The target is an LGFP repeat-containing protein from Microbacterium.

Target sequence: QYPTGPVVCGKLQDGCYQNFQGGAISWTESTGAWETHGVIRTYWRAQDFERGEMGYPTGAVKQMSDAAEQSFQGGTARWDAQTDSVSLIR

Starting antibody Fv, numbered sequentially along each chain: VH: QVQLQQSGAELSKPGASVKMSCKASGYDFTGNFMHWIKQRPGQGLEWIGYILPQFDYAEYNQNFKDKATLTADKSSSTAYMELSSLTSEDSAVYYCARNVQITGYWGQGTTLTVSS VL: DIQLTQSPSSLAVSAGDNVTMSCKSSQSLEGFFFGKDGLAWYQQKPGQSPKLLIYWASNRYSGVPDRFTGSGSGTDFTLTISRVQVEDLAIYYCHQSDDLRTFGGGTKLEIK

Here is the predicted structure of the unmutated complex.
Amino acid sequence: QYPTGPVVCGKLQDGCYQNFQGGAISWTESTGAWETHGVIRTYWRAQDFERGEMGYPTGAVKQMSDAAEQSFQGGTARWDAQTDSVSLIR
Amino acid sequence: QVQLQQSGAELSKPGASVKMSCKASGYDFTGNFMHWIKQRPGQGLEWIGYILPQFDYAEYNQNFKDKATLTADKSSSTAYMELSSLTSEDSAVYYCARNVQITGYWGQGTTLTVSS
Amino acid sequence: DIQLTQSPSSLAVSAGDNVTMSCKSSQSLEGFFFGKDGLAWYQQKPGQSPKLLIYWASNRYSGVPDRFTGSGSGTDFTLTISRVQVEDLAIYYCHQSDDLRTFGGGTKLEIK
Repeated sequence: QYPTGPVVCGKLQDGCYQNFQGGAISWTESTGAWETHGVIRTYWRAQDFERGEMGYPTGAVKQMSDAAEQSFQGGTARWDAQTDSVSLIR
Repeated sequence: QVQLQQSGAELSKPGASVKMSCKASGYDFTGNFMHWIKQRPGQGLEWIGYILPQFDYAEYNQNFKDKATLTADKSSSTAYMELSSLTSEDSAVYYCARNVQITGYWGQGTTLTVSS
Repeated sequence: DIQLTQSPSSLAVSAGDNVTMSCKSSQSLEGFFFGKDGLAWYQQKPGQSPKLLIYWASNRYSGVPDRFTGSGSGTDFTLTISRVQVEDLAIYYCHQSDDLRTFGGGTKLEIK
């Protein structure tokens, strides 16, 4: 994917991010770099990204037939296709 | 069962503001997006924005950023939309819709008439 | 913004005909919903709220007759109505559920 902005640092936990056409990559020394996009990134944005209870992403999306999950410092975000909803599992 | 009950018809003057409501029942109001949609007479559907009540977080269609304000009251399971600086272009039916299986549940609509 | 272009804007058919209508998206609708195309079809009969017919491009919503079929992926989507009935008189809208939701302009179906 093509970057749409510069690397921005100075975030909580000395984090950095960079926006791309389809999402963003967020990094801290402890979590490593992980991409977020789609409805899970929308949910993360709605709770103020890393400033909220979720913290930073800690893994890649695990896609299943009717669900997707992505781990964050504060829990796992789960999208359920049957209900078209996202929740945080702790 | 899921129900979305919208407030009654509104008659307003240009330049005023109006606030309409959408009361939800039969599901977890707090954890679900509530969308608002505009339909002018004889015209198509236009998405205004959504609110996720869990976080008091709203996002808007660019065309409505200076027109609509979305809020929610978790204790009463009621979503609200305020429209400001009304003009005749705001005369429309406004729907709320819950995001289940891509907005499968819609309110009955609130008709707003803006006339001088 | 994702633009949805529906065609035709209107059509008139006899009861019993099969009809096909198109929805084209300015951007792919893959990926936002992790393996689902965020494309839906709605029916709006005169004086009524829109009703969901098809979600995730091809899934029929509960209670929708099997003569309504959604198909397509990515940018090109189709709603087919087999053996059209008089009660199918409506405007049909496609809708995408990306970050910014949008509706197509609609296809008006009339029964001769």

All structures and binding outcomes described here are computed predictions rather than measurements.

## Light F33Y

The light F33Y variant is predicted to bind about as well as the starting design, which remains the reference. In CDR-L1, light Phe33 rests against target Val39 and Trp79. The tyrosine keeps Trp79 but trades Val39 for packing and a hydrogen bond with target Asp84. The heavy chain adds some packing, while hydrogen bonds from heavy Tyr57 to target Arg45 and from light Phe32 to target Val39 disappear. Gains and losses appear to cancel.

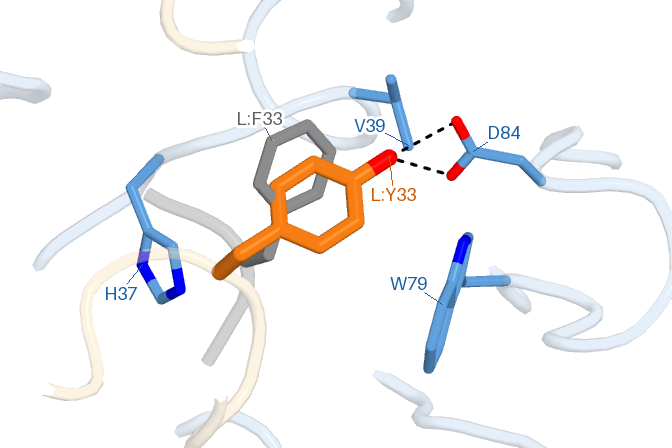
Light F33Y near target His37, Val39, Trp79 and Asp84, with the old binder laid onto the new pose, the old side chain gray, the new one orange and target residues blue. The close-ups each come from a single predicted structure, whose polar contacts are dashed; some don't hold up in repeat predictions, and the text doesn't count them.

## Heavy N99R

Once heavy N99R is introduced, the predicted interaction weakens sharply. Heavy Asn99, in CDR-H3, only grazes target Thr83 and Asp84, and with arginine the complex can no longer be modeled reliably. Although the nearby aspartate could offer a salt bridge, the position may lack room for so long a side chain.

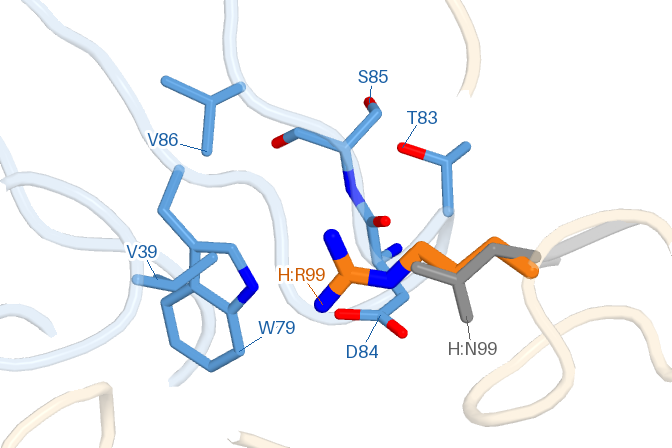
Heavy N99R laid onto the reference pose, with target Val39, Trp79, Thr83 and Asp84.

## Light F32I

The light F32I variant's engagement with the target is expected to fade. Light Phe32, in CDR-L1, lies against target Gly38 and Val39 and shares a backbone hydrogen bond with the latter, whereas isoleucine meets only target Gly22. Further along the loop, light Phe34 loses its packing with target Gln63, and light Lys36 its hydrogen bond to target Ser65. Replacing a flat ring with a β-branched side chain seems to unsettle the loop more than new heavy-chain packing can offset.

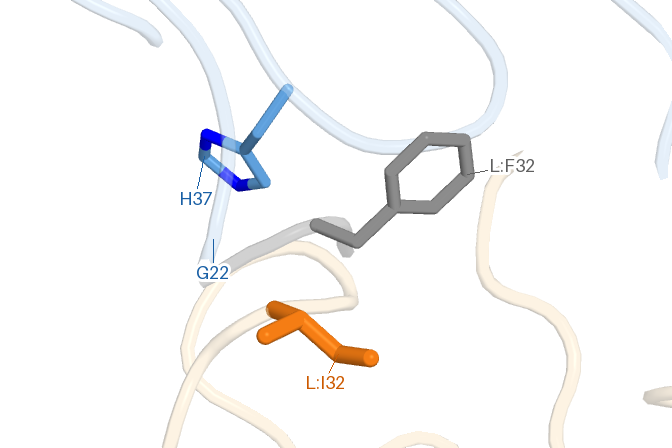
Light F32I with target Gly22 and His37, the old binder laid onto the new pose.

## Light G35S

With light G35S applied, predicted binding is greatly reduced. Light Gly35 makes only glancing contact with target Gln63, yet the serine variant finds no dependable binding arrangement. Glycine permits backbone angles that other residues resist, so its role may be to shape CDR-L1.

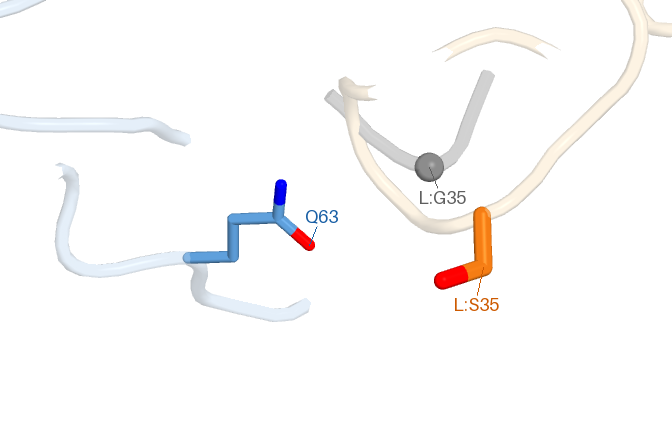
Light G35S beside target Gln63.

## Light F32V

Modeling suggests that, upon light F32V, the binder loses much of its affinity. The phenylalanine that covers target Gly38 and Val39 is removed, and the resulting pose is too uncertain to interpret. Valine is β-branched like isoleucine but smaller, so it plausibly imposes a similar backbone constraint while replacing even less of the ring's surface.

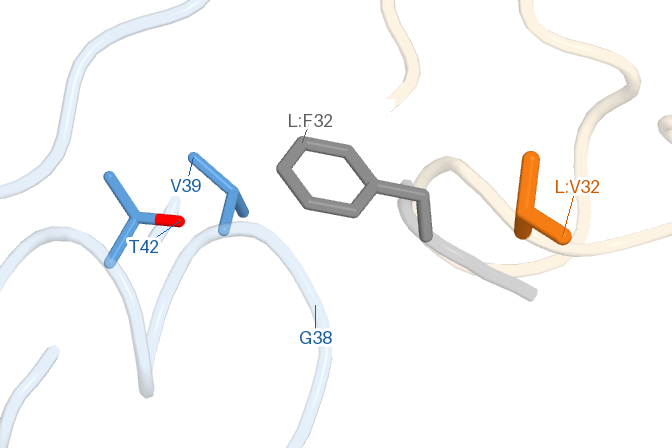
Light F32V laid onto the reference pose, with target Gly38, Val39 and Thr42.

## Light D99I

The light D99I variant is predicted to bind far worse. Light Asp99, in CDR-L3, has no consistent contact with the target, and the isoleucine variant cannot be placed with confidence. Direct contacts do not explain the loss, though the aspartate may support the local loop structure.

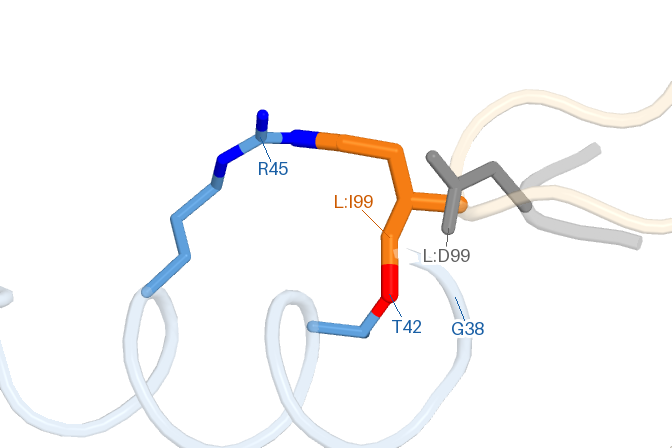
Light D99I with target Gly38, Thr42 and Arg45.

## Light F33P

Once light F33P is introduced, the modeled interaction becomes much weaker, and no credible pose emerges. Proline removes the ring that meets target Val39 and Trp79, and it also restricts the backbone and eliminates an amide hydrogen. Either the lost packing or a distorted loop could be responsible.

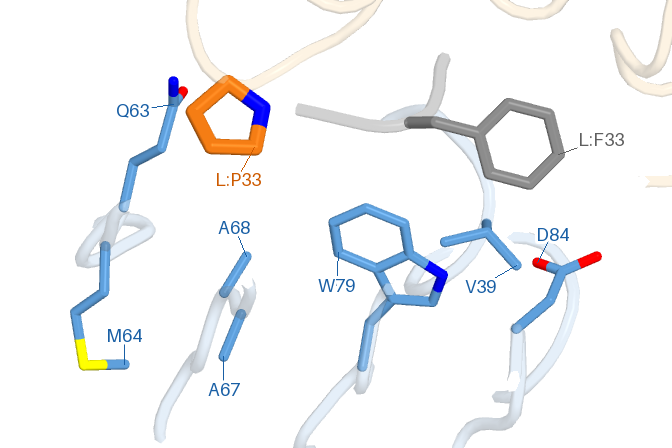
Light F33P laid onto the reference pose, with target residues including Val39, Gln63, Trp79 and Asp84.

## Light F34I

The light F34I variant's computed engagement falls steeply. In the reference, light Phe34 of CDR-L1 nestles among target His37, Val39, Ile40, Val61, Gln63, Ala68 and Trp79, with a backbone hydrogen bond to Gln63. Isoleucine yields no trustworthy complex. Hydrophobicity alone therefore seems insufficient for this largely nonpolar pocket, and branching next to the backbone may give the wrong shape.

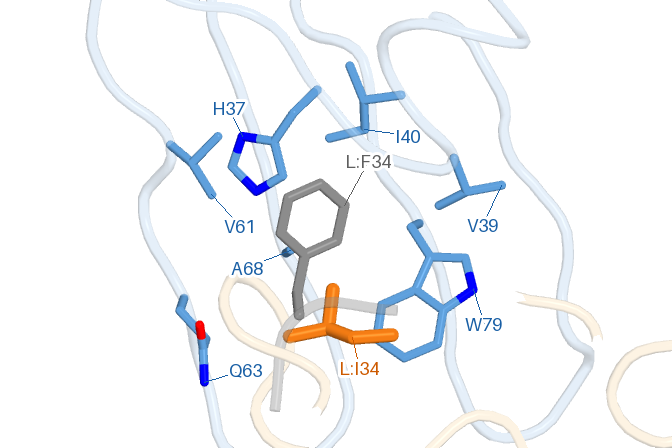
Light F34I laid onto the reference pose, with target His37, Val39, Ile40, Val61, Gln63, Ala68 and Trp79.

## Light F33I

With light F33I applied, binding is predicted to be reduced. Isoleucine still reaches target Trp79 but not Val39, and neighboring light Phe32 also loses its packing and backbone hydrogen bond with Val39. Added heavy-chain packing does not make up the difference. Tyrosine at light position 33 also gives up Val39, but its ring and its bond to target Asp84 may provide compensation that isoleucine cannot.

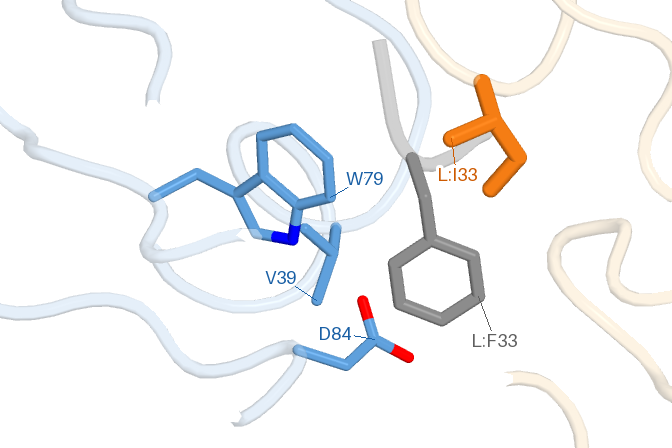
Light F33I with target Val39, Trp79 and Asp84.

## Light D99R

Modeling suggests that light D99R costs the binder affinity. The aspartate has no steady partner on the target, and arginine merely brushes target Gln21. Heavy Asn99 gains contact with target Thr83 and Asp84, but hydrogen bonds from heavy Tyr57 to target Arg45 and from light Lys36 to target Ser65 are lost. Since both a nonpolar and a basic replacement fare poorly, the aspartate probably contributes indirectly.

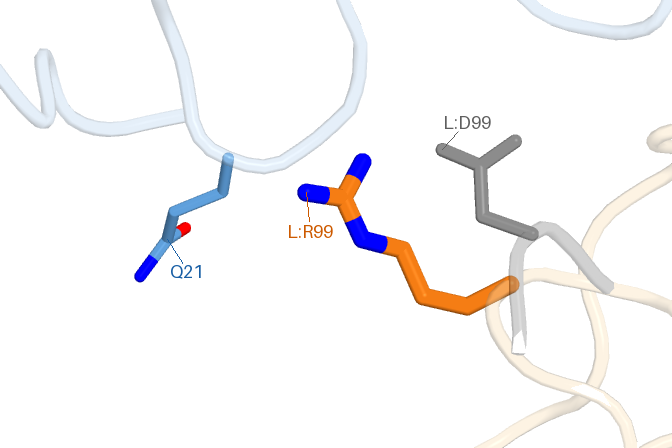
Light D99R with target Gln21, the old binder laid onto the new pose.

## Light G35L

The light G35L variant is expected to bind much worse. Leucine introduces bulk where glycine just skims target Gln63, and the model settles on no reliable pose. That small, polar serine and larger, nonpolar leucine both fail suggests a need for glycine's backbone freedom or its lack of a side chain.

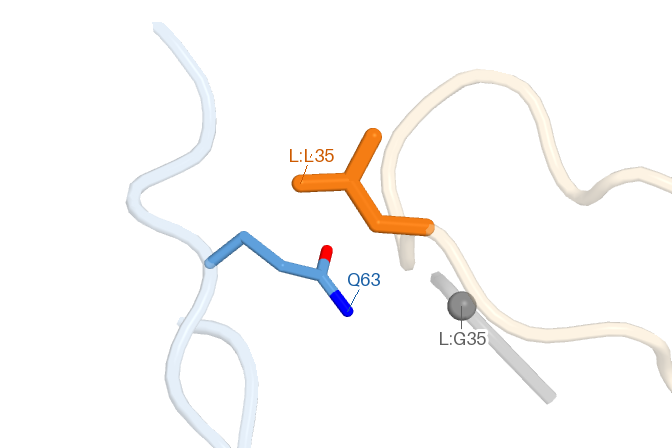
Light G35L beside target Gln63.

## Heavy V100Y

Once heavy V100Y is introduced, the predicted interaction strengthens greatly, and this variant replaces the starting design as the reference. Heavy Val100, in CDR-H3, scarcely reaches target Thr83. Tyrosine lies against target Val39 and Thr42, hydrogen bonds to Thr42, and makes a backbone hydrogen bond to target Asp84. A large ring with a polar tip appears well matched to this mixed surface.

The pose also shifts. Heavy Gln54 meets target Tyr43 and heavy Asn99 engages target Thr83 and Asp84, while light Phe32 leaves target Gly38 and Val39. Part of the benefit may come from this rearrangement.

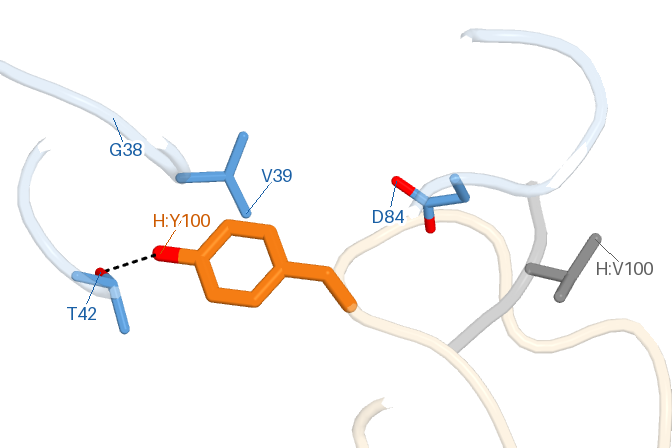
Heavy V100Y with target Gly38, Val39, Thr42 and Asp84, the old binder laid onto the new pose.

## Light F34L

The light F34L variant's engagement is predicted to intensify, and the mutation joins heavy V100Y in the reference. In the shifted pose, light Phe34 contacts target Gln63, Ala67, Ala68 and Trp79, and leucine retains all but Ala67. Heavy Tyr100 and light Phe33 both gain packing against target Gly38, although light Phe32 loses a backbone hydrogen bond to target His37.

The smaller side chain may let its neighbors settle closer. Leucine branches farther from the backbone than isoleucine, which could explain their opposite outcomes, but the comparison is imperfect because the isoleucine variant lacks heavy V100Y.

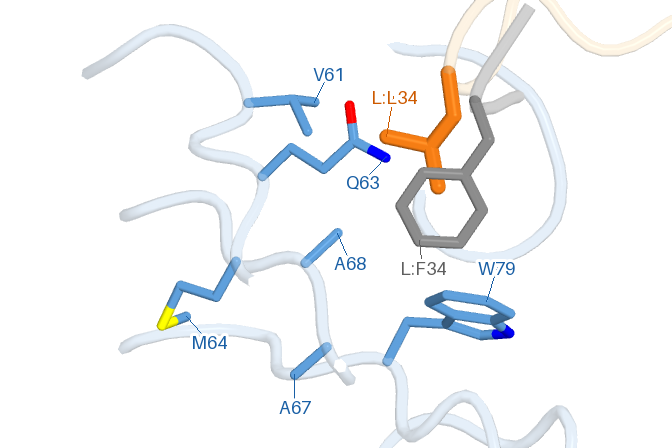
Light F34L with target Val61, Gln63, Met64, Ala67, Ala68 and Trp79.

## Light F33L

With light F33L applied, computed binding is reduced, and the reference is unchanged. Light Phe33 now spans target Gly38, Val39, Ile40 and Trp79, of which leucine keeps only Val39. Heavy Tyr100, light Phe32 and light Leu34 also part from target Gly38, Gln21 and Gln63, respectively. With only tyrosine tolerated among the replacements tried, this position seems to need an aromatic ring.

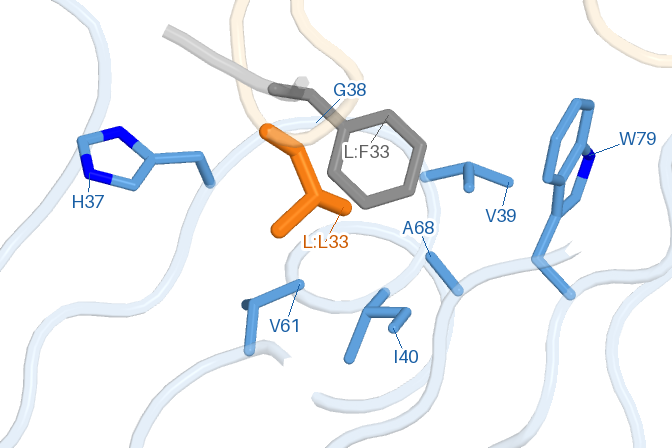
Light F33L with target residues including Gly38, Val39, Ile40 and Trp79.

## Heavy Q101Y

Modeling suggests that, upon heavy Q101Y, the binder retains about the same affinity, so the mutation is not carried forward. Heavy Gln101, in CDR-H3, makes a backbone hydrogen bond to target Asp84. Tyrosine preserves it, adds packing with target Val39 and Trp79, and hydrogen bonds to the Val39 backbone. The contacts do not explain why these additions bring no benefit.

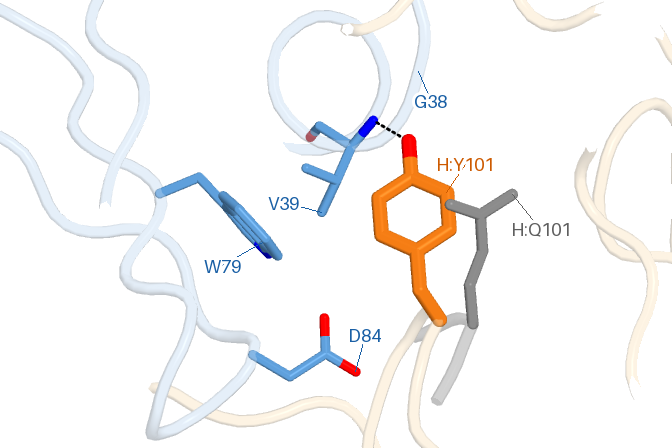
Heavy Q101Y with target Gly38, Val39, Trp79 and Asp84.

## Heavy N99G

The heavy N99G variant is predicted to bind better and becomes the reference. Heavy Asn99 hydrogen bonds to the backbone of target Thr83 and rests against Asp84, whereas glycine has only marginal contact with Asp84. The hydrogen bond from heavy Tyr57 to target Arg45 also disappears, so contacts do not account for the gain. Glycine may relieve crowding or strain in CDR-H3, which would also fit the poor result with arginine.

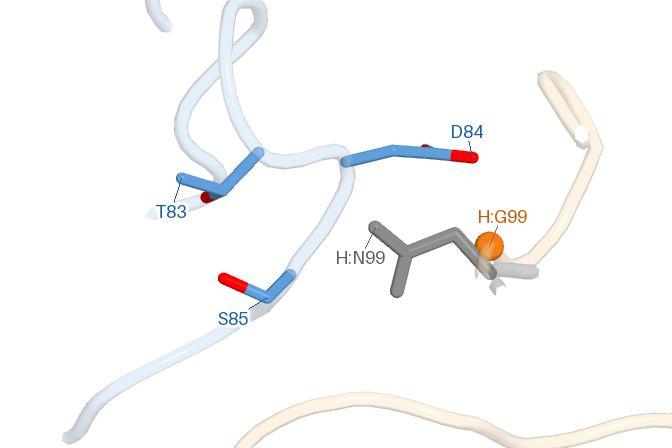
Heavy N99G with target Thr83, Asp84 and Ser85.

## What the predictions favor

The best design combines heavy V100Y, light F34L and heavy N99G. Its interface is modeled with confidence, and it is predicted to bind far better than the starting design.

Final sequence: VH: QVQLQQSGAELSKPGASVKMSCKASGYDFTGNFMHWIKQRPGQGLEWIGYILPQFDYAEYNQNFKDKATLTADKSSSTAYMELSSLTSEDSAVYYCARGYQITGYWGQGTTLTVSS VL: DIQLTQSPSSLAVSAGDNVTMSCKSSQSLEGFFLGKDGLAWYQQKPGQSPKLLIYWASNRYSGVPDRFTGSGSGTDFTLTISRVQVEDLAIYYCHQSDDLRTFGGGTKLEIK

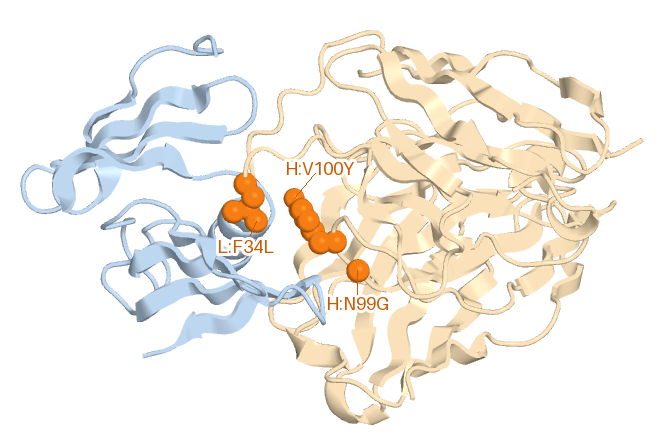
The whole final complex, with the target pale blue, the binder pale orange and the side chains that differ from the start as orange spheres.

The predictions favor aromatic rings from both chains converging on target Gly38 and Val39. Heavy position 100 benefits from tyrosine, which also hydrogen bonds to target Thr42, and light position 33 prefers a ring that extends to target Trp79. Light position 32 does best with phenylalanine, while leucine suits light position 34, against target Gln63, Ala68 and Trp79, at least alongside heavy Tyr100. Heavy residues 100 to 102 hold target Asp84 through backbone hydrogen bonds, with glycine preferred just before them. CDR-H2, which no variant probes, supplies nonpolar and aromatic packing around target Tyr43 and Ala46, together with a salt bridge from heavy Glu59 to target Arg45.

The predictions disfavor β-branched residues at light positions 32 to 34, leucine or proline at light position 33, and arginine at heavy position 99. They also favor retaining light Gly35 and light Asp99, whose tested replacements lower predicted binding even though the original residues have little or no contact with the target.